# A nanobody against the LexA repressor

The target was LexA, the bacterial repressor of the SOS response to DNA damage.

Target sequence: MEPLTERQQQVLDFITTYLDTHGCPPTQREISEHINAKGTVTAIRHLNALESKGYIQRREGSSRSIVVAGRGTGSVSVPIVGKVRAGQPTLAVEEIEGYCSLDKSWVPDKGCFFLRVVGESMIEDHILDGDLALIRPQVTADDGDIVVAMIEDEATLKRFYRDENLGCVILKPSNPAYPELVVAPEDVTIIGKLLKTVRNYS

Starting nanobody: EVQLVESGGGLVQPGGSLRLSCVGSGRNINDFAMGWYRQAPGQEPEFLARISSRFRTYYADSVKGRFTISRDLAKSTVYLQMDYLKPEDTAVYYCNAIRYESDSFAWGQGTQVTVSS

Structure prediction before any mutation:
């Protein structure tokens, strides 16, 4: 991006601070007052420069329409998946139960999806039946990660451990009533890592 | 729900053989992966073997080559053939059924195996 003049930087800083403190962007009049300009012509000139250099976006016809690049109301639609199927290269549309709109800052990658939690094997990690689990797709895991893993065409949510001495994977529940799953590494496929859960009470 | 009943335990001499049976009942029992665990007094349960609904098997290293798991879907029964038994194989042996996707599981009541000279 092209560098800003000192005055343009001052305007951008004001817009950023105003957003942080008021939850909405400033008007052109408020910008003019900040820079001690008579009327709005100078503020408009600076906004035009900021927009042409790619630092902001605006919508005409709205007095509070300024969006700072890399900030703003951007959201992503995250699919909610009922079942994950082994042997499928891509997620089929019929398996999607719906979508959640989340702020982009909550979702690290565009490939993330929600899986609805089934059962009670993870209750001591405070993951309950019916929760939505946000999953980042990945094929590897570190010890202690909570993962979605495929065994025998069935998906399961468990803590992942690799025992290098025995050459096996241990999928550990967070519930003492459930057994640990000891599996050969070639018999398990890591689908993704749990990042967050969402629980609805309504 | 799913219920499991083990049988075939007993007293055997070292080097001997036993065949354990586990009869399962309940909705969709043949879709469950079936397995065997054992627990000696004062010890944690030990995984021994598992067989899927597609007859894919997996064995713990401690019993590989000596124990064989099999199943008969028509009888809803899983078997554990135990050969070359040693005194350290003495334990209560439990059958287990698990369906990973639904987080469903069941244990049998256990059957005692004692290997003693």
């Amino acid at each position: 991006m092209e560098p800003l003049t000192e005055r343009q930087q001052q305007v951008l800083d004001f817009i950023t601070t105003y957003l942080d403190t008021h939850g909405c962007p400033p008007t052109q009049r408020e910008i003019s007052e900040h820079i001690n300009a008579k009327g709005t012509v100078t503020a408009i000139r600076h906004l035009n420069a900021l927009e042409s250099k790619g630092y902001i976006q605006r919508r005409e016809g709205s007095s509070r329409s300024i969006v700072v690049a890399g900030r703003g109301t951007g959201s992503v639609s995250v699919p909610i998946v009922g079942k994950v199927r082994a042997g499928q290269p891509t997620l089929a549309v019929e398996e999607i139960e719906g979508y959640c709109s989340l702020d982009k800052s909550w979702v690290p990658d565009k490939g993330c999806f929600f899986l609805r939690v089934v059962g009670e094997s993870m209750i001591e990690d405070h993951i309950l039946d019916g929760d939505l689990a946000l999953i980042r797709p990945q094929v590897t895991a570190d010890d202690g990660d909570i993962v979605v893993a495929m065994i025998e065409d069935e998906a399961t949510l468990k803590r992942f451990y690799r025992d290098e001495n025995l050459g096996c994977v241990i999928l550990k529940p967070s519930n003492p009533a459930y057994p640990e799953l000891v599996v050969a590494p070639e018999d398990v496929t890591i689908i993704g890592k749990l990042l967050k859960t969402v629980r609805n009470y309504s | 729900e799913v219920q499991l009943v083990e049988s075939g335990g007993g007293l055997v001499q070292p080097g001997g053989s036993l065949r354990l049976s586990c009869v399962g009942s309940g909705r969709n029992i043949n879709d469950f992966a079936m397995g065997w665990y054992r627990q000696a007094p004062g010890q944690e349960p030990e995984f021994l073997a598992r067989i899927s609904s597609r007859f894919r098997t997996y064995y713990a290293d401690s019993v590989k080559g000596r124990f064989t798991i099999s199943r008969d879907l028509a009888k809803s029964t899983v078997y554990l053939q135990m050969d070359y038994l040693k005194p350290e194989d003495t334990a209560v042996y439990y059958c287990n059924a698990i369906r990973y996707e639904s987080d469903s599981f069941a244990w049998g009541q256990g059957t005692q195996v004692t290997v003693s000279s």

No experimental measurements were involved: all structures and binding outcomes are computational predictions. Residues are numbered sequentially along each chain, without an antibody numbering scheme.

The starting nanobody sat on the target mainly through CDR2 and CDR3. In CDR2, S52, R54 and R56 met the target's acidic E152, D153 and D187, while R50 and Y58, with framework F47, lay along the target's V182 to A184. In CDR3, R99, Y100 and E101 gathered around the target's E154, and D103 reached its G119 to S121 loop and K158. The binder's F105 and framework W107 covered the target's A177 to P179 loop. Each mutant was built from, and compared with, the best design at the time, called the parent.

## CDR2 and the middle of CDR3

R54W vs. the parent gave the parent a large advantage in predicted binding. The binder's R54, in CDR2, had formed a salt bridge with the target's D153, and the mutant could not be placed reliably on the target. Tryptophan is bulky and neutral, so it probably suited this acidic loop poorly.

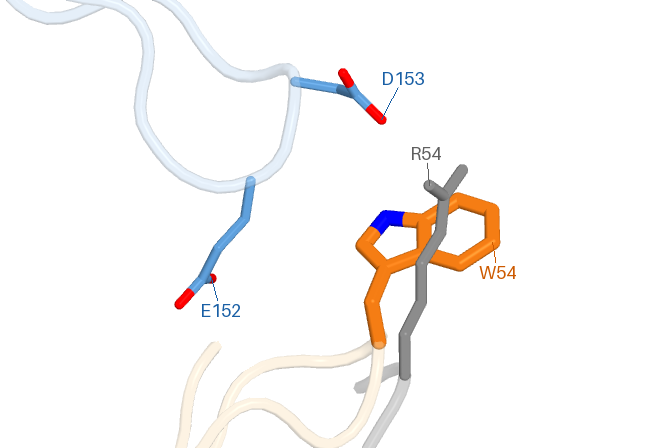
R54W near the target's E152 and D153, with the old side chain in gray, the new one in orange and target residues in blue. Here and below, any dashes link polar atoms that lie close in one sampled model; the text counts only contacts that most of the models share.

The complex with Y100H/S102Y, both in CDR3, was predicted to be far looser than the parent's. Y100 had rested against the target's I151, E154 and L181, with a backbone hydrogen bond to E154, while S102 only grazed the target's V118. No dependable binding mode emerged. Histidine may have covered the hydrophobic patch less well, or tyrosine may have been too large at 102; the pair did not separate these possibilities.

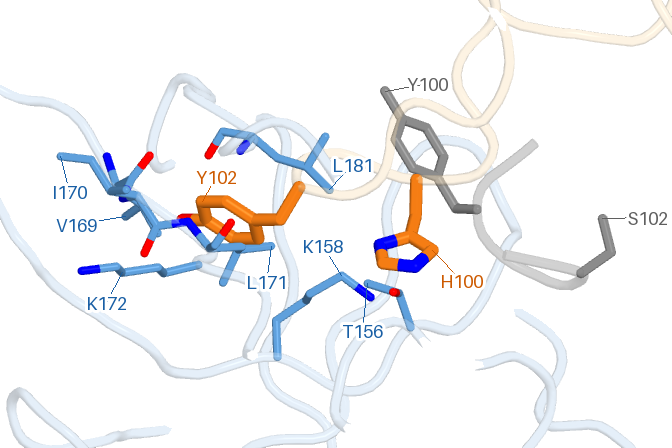
Y100H/S102Y laid onto the parent's pose, with target residues including T156, K158 and L181.

The Y58N mutant was expected to bind about as avidly as the parent, which was kept. The CDR2 tyrosine had lain across the target's V182, V183 and A184, whereas asparagine only brushed them. That this cost so little suggested the aromatic ring was dispensable.

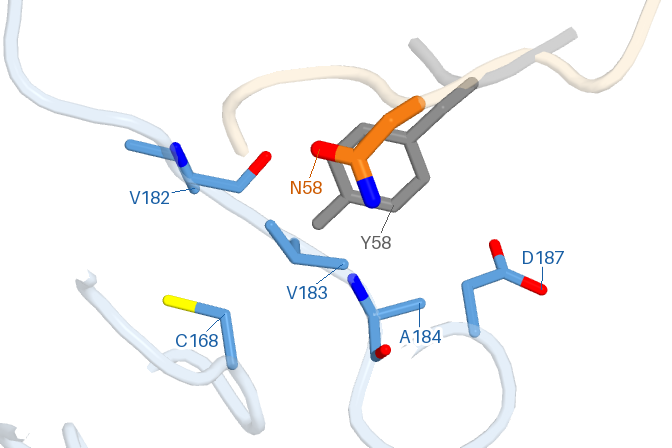
Y58N beside the target's V182, V183, A184 and D187.

S52R/R54K vs. the parent left the computed advantage with the parent. In CDR2, K54 preserved the salt bridge to the target's D153. R52 gave up serine's hydrogen bond to the target's E152, instead leaning on I151, E152 and D187 and pairing with the charge of D187. The binder's R50 also lost its hydrogen bond to the target's V182 backbone. The added salt bridge apparently did not repay these losses, though either substitution could have been responsible.

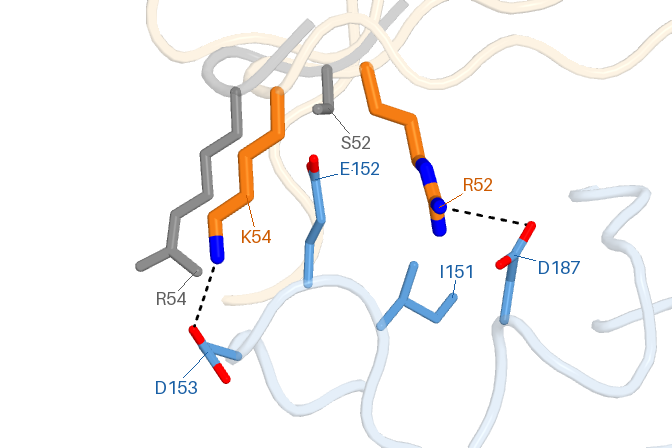
S52R/R54K with the target's I151, E152, D153 and D187.

## CDR3 and the base of CDR2

With E101L, the modelled complex was much looser than with the parent. This CDR3 glutamate had lain against the target's E154, hydrogen-bonding to it through the backbone but also bringing like charges close together. Leucine removed the repelling charge and could in principle have kept the backbone bond, yet the mutant found no convincing pose. The contacts did not explain this.

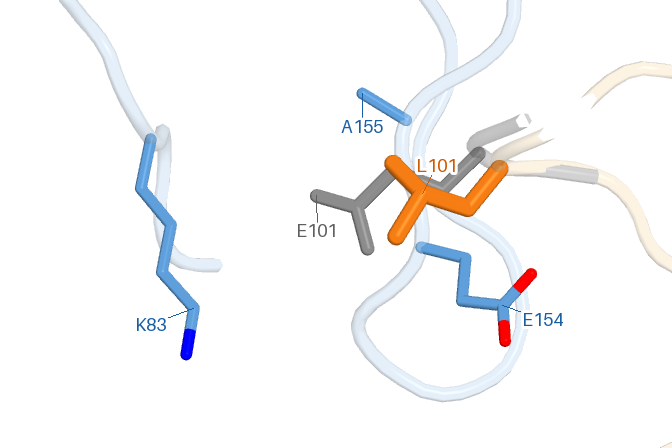
E101L near the target's K83, E154 and A155.

The D103Y/F105L mutant, altered in CDR3, was predicted to bind far less avidly than the parent. D103 had hydrogen-bonded to the backbone of the target's E120 and S121 and to the S121 side chain, and had formed a salt bridge with K158. F105 had rested on the target's A177 and Y178. The mutant's position was uncertain. Tyrosine could hardly have reproduced a compact carboxylate's network, making it the likelier cause, although it was not tested alone.

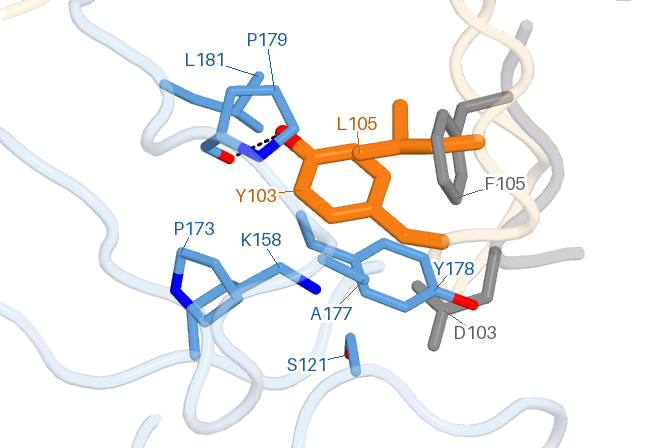
D103Y/F105L with target residues including S121, K158, A177 and Y178.

R50L/S52K vs. the parent favored the parent in predicted binding. In CDR2, L50 touched the target's L181 but lacked arginine's hydrogen bond to the V182 backbone. K52 traded serine's hydrogen bond to the target's E152 for a salt bridge with E154, while the binder's R99 lost its own bridge to E154. The binder's Y58 also shifted from the target's A184 toward D187. The lysine seemed to have taken over an existing charge pair, leaving little to offset the lost hydrogen bonds.

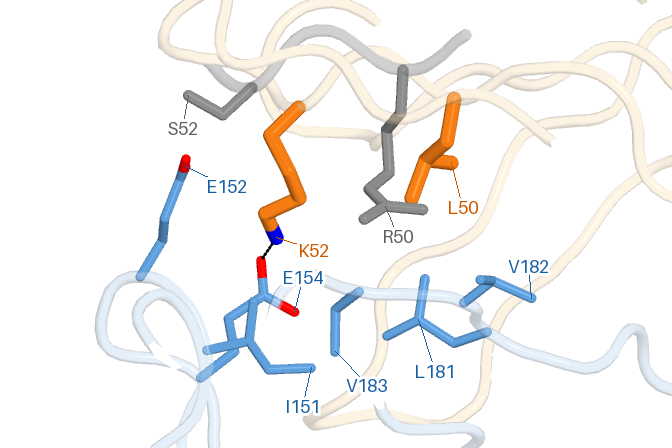
R50L/S52K with target residues including E152, E154, L181 and V182.

The complex bearing S102N was computed to be looser than the parent's. The CDR3 serine had skimmed the target's V118, and asparagine skimmed V118 and G119 without forming a new bond. These faint contacts did not account for the decline; the loop itself may have preferred a small residue here.

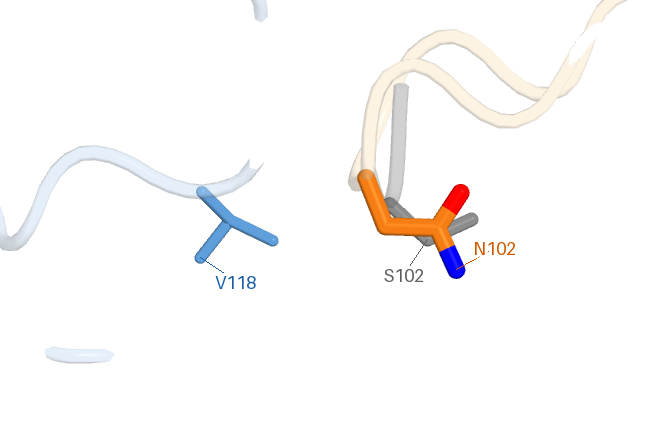
S102N next to the target's V118.

The F105N mutant was expected to bind more avidly than the parent, and it became the new parent. Phenylalanine, late in CDR3, had offered only nonpolar contact with the target's A177 and Y178. Asparagine stayed against Y178 and hydrogen-bonded to the A177 backbone. Loops often leave backbone groups exposed, and a small amide probably served this one better than a ring did.

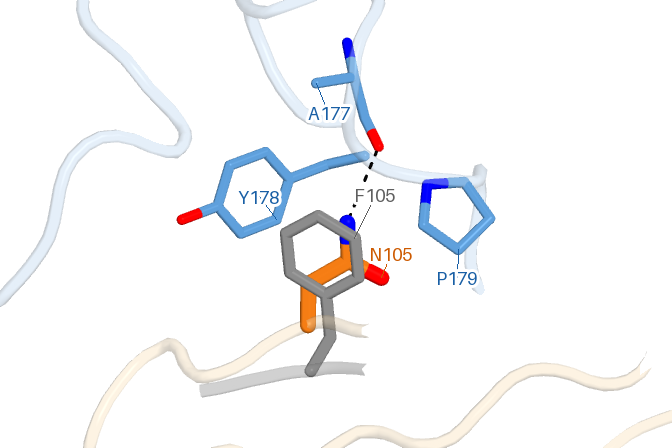
F105N against the target's A177, Y178 and P179.

## Polar contacts of both loops

R54S/R99L vs. the parent, which now carried N105, gave a wide predicted margin to the parent. R54 in CDR2 had touched the target's E152 and paired with D153, and R99 in CDR3 had paired with the target's E154. No trustworthy pose was found without them. Losing positive charge opposite this acidic stretch was a plausible cause, consistent with R54W, but the share due to R99L remained unknown.

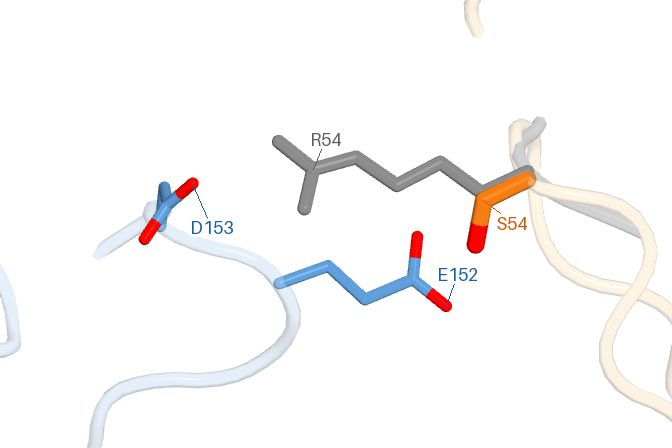
R54S laid onto the parent's pose, near the target's E152 and D153.

The S52V/D103N complex was predicted to be much looser than the parent's, and it had no well-defined geometry. Valine in CDR2 lacked the hydroxyl that had bonded to the target's E152. Asparagine in CDR3 kept roughly the shape of aspartate but not the charge that had paired with the target's K158, and it offered fewer acceptors to the E120 and S121 backbone. Either loss might have been decisive.

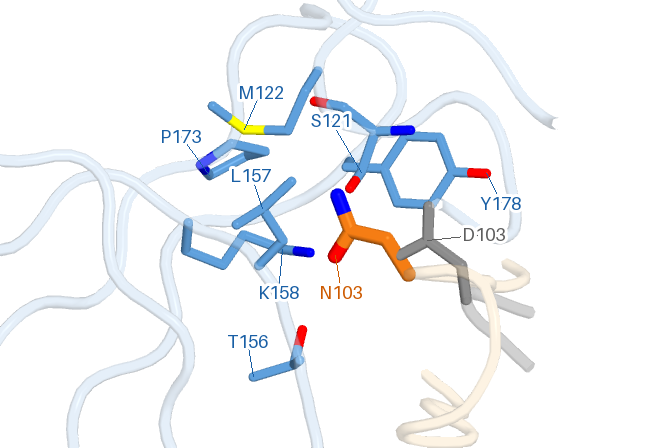
D103N laid onto the parent's pose, with target residues including S121, K158 and Y178.

## The CDR3 stem and the CDR2 face

The I98Y mutant was predicted to bind more avidly than the parent and replaced it. Isoleucine, near the start of CDR3, had contacted only the target's P179. Tyrosine lay against Y178, P179 and L181 and hydrogen-bonded to K158. The binder's D103 lost its contacts with the target's Y178, while R54 gained a hydrogen bond to the E152 backbone. Tyrosine appeared to suit this site by covering a hydrophobic surface while reaching the lysine with its hydroxyl.

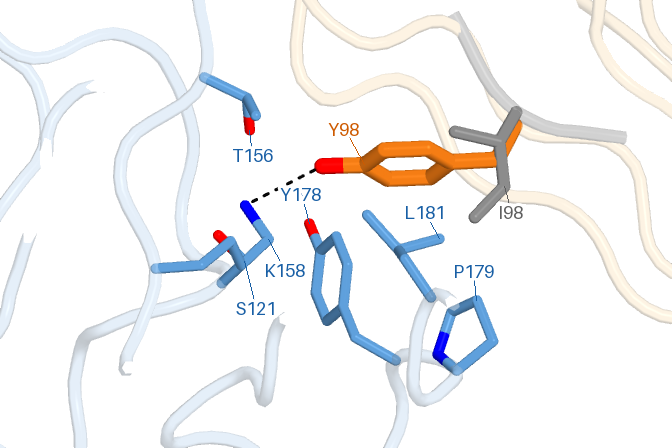
I98Y among target residues including K158, Y178, P179 and L181.

S53K/Y58I vs. the parent, now carrying Y98 and N105, gave the computed advantage to the mutant, and both CDR2 substitutions were carried forward. S53 had hardly reached the target's E152, whereas lysine lay along it and formed a salt bridge with E154, which R99 also kept. Y58 had by then been hydrogen-bonding to the target's D187; isoleucine gave that up and settled on V182, V183 and A184.

Nearby, the binder's R54 exchanged its side-chain bonds with the target's E152 for one made through its own backbone. The binder's Y100 gained contact with the target's T156, and Y98 drew away from P179. Both the added charge and the aliphatic contact were chemically sensible, but the gain could be credited only to the pair.

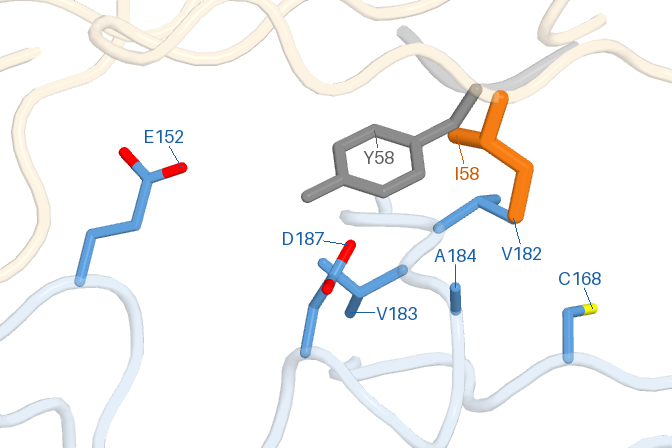
Y58I with target residues including V182, V183, A184 and D187.

The complex with R56K was modelled as about as tight as that of the new parent, which was retained. Lysine kept this CDR2 position's salt bridge to the target's D187 and lay closer against it, while the binder's R54 lost its backbone hydrogen bond to E152. Either positive side chain seemed adequate.

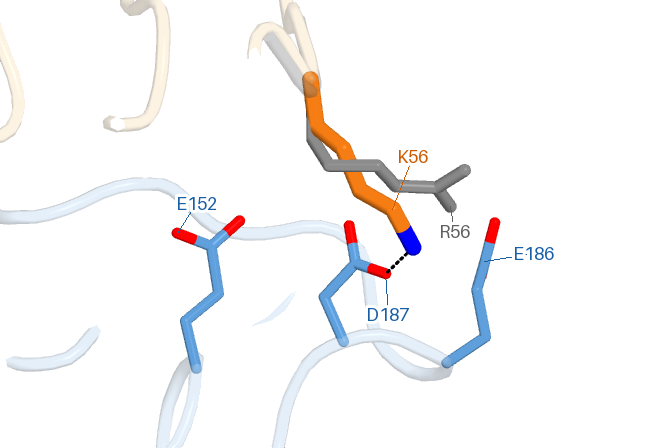
R56K near the target's E152, E186 and D187.

The Y98W/S102W mutant was expected to bind far less avidly than the parent. In CDR3, Y98 had bonded to the target's K158 and rested on Y178 and L181, while S102 had only grazed V118. The mutant could not be positioned with any certainty. Tryptophan lacked the hydroxyl at 98 and was much larger than serine at 102, so either a lost bond or crowding could have contributed.

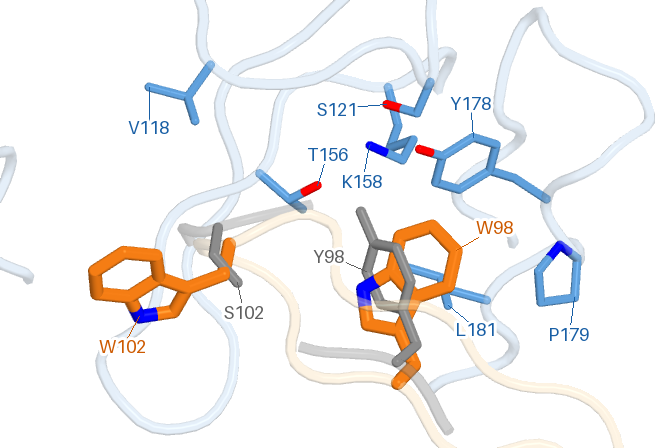
Y98W/S102W with target residues including V118, K158, Y178 and L181.

Y98H vs. the parent left the parent ahead in predicted binding. Histidine kept contact with the target's Y178 and L181 but made no hydrogen bond to K158, and the binder's D103 regaining its Y178 contacts did not compensate. This supported the inference that tyrosine's reach and hydroxyl mattered beyond its ring alone.

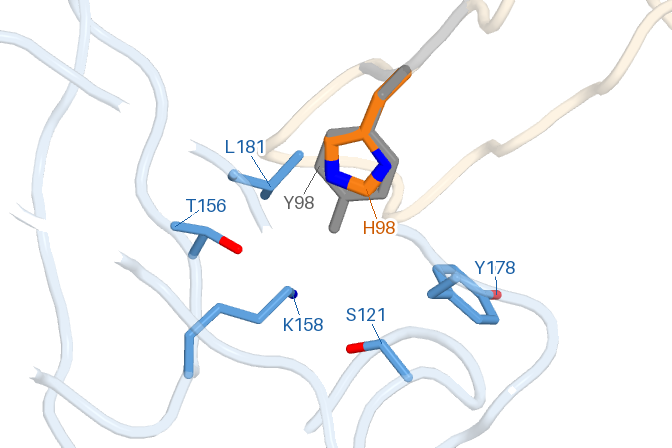
Y98H near target residues including K158, Y178 and L181.

The K53Y complex was computed to be looser than the parent's. Tyrosine at this CDR2 position still lay against the target's E152 and hydrogen-bonded to its backbone, but the salt bridge with E154 was gone. The binder's R54 lost its backbone bond to E152 and Y100 left T156, although Y98 regained P179. This single substitution suggested that lysine's charge was useful here.

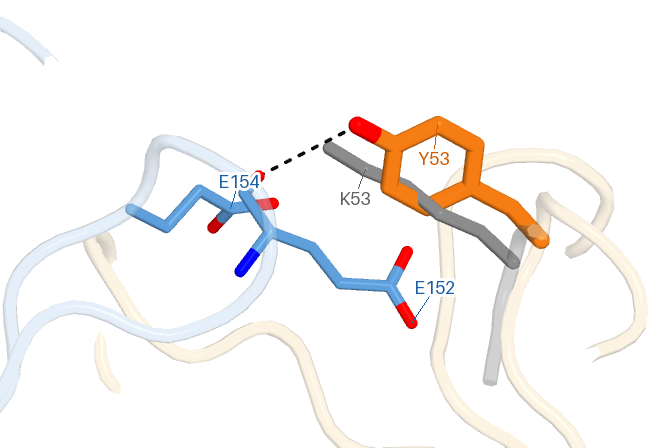
K53Y beside the target's E152 and E154.

## The whole interface

The best design overall carried S53K/Y58I/I98Y/F105N. It was predicted to bind far better than the starting nanobody, and its interface was modelled with confidence.

Final nanobody: EVQLVESGGGLVQPGGSLRLSCVGSGRNINDFAMGWYRQAPGQEPEFLARISKRFRTIYADSVKGRFTISRDLAKSTVYLQMDYLKPEDTAVYYCNAYRYESDSNAWGQGTQVTVSS

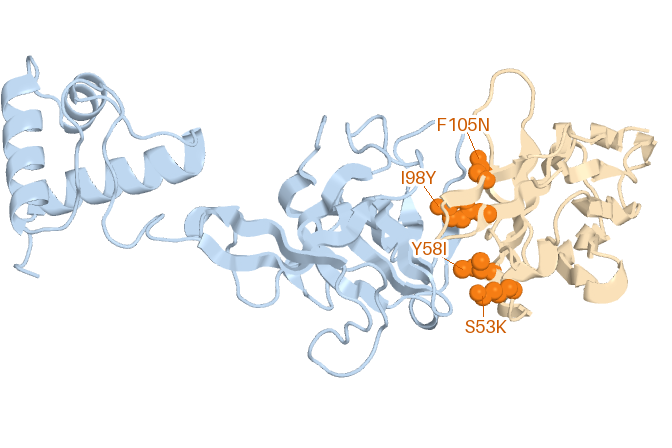
The whole final complex, with the target in pale blue, the binder in pale orange and the side chains that differ from the start as orange spheres.

The predictions favored positive side chains facing the target's acidic residues: the binder's K53 and probably R99 for E154, R54 for D153, and arginine or lysine at 56 for D187. They also favored polar groups matched to specific partners, namely Y98 reaching the target's K158 from the Y178 and L181 surface, and N105 bonding to the A177 backbone. Position 58 was more permissive, with isoleucine fitting over the target's V182 to A184.

The binder's D103 appeared to anchor CDR3 at the target's S121 and K158. It was best retained, along with R50, S52 and Y100, though all of these were changed only in pairs. The predictions argued against long cations at 52, neutral residues at 54, anything larger than serine at 102, and leucine in place of E101, despite that glutamate's closeness to the target's E154.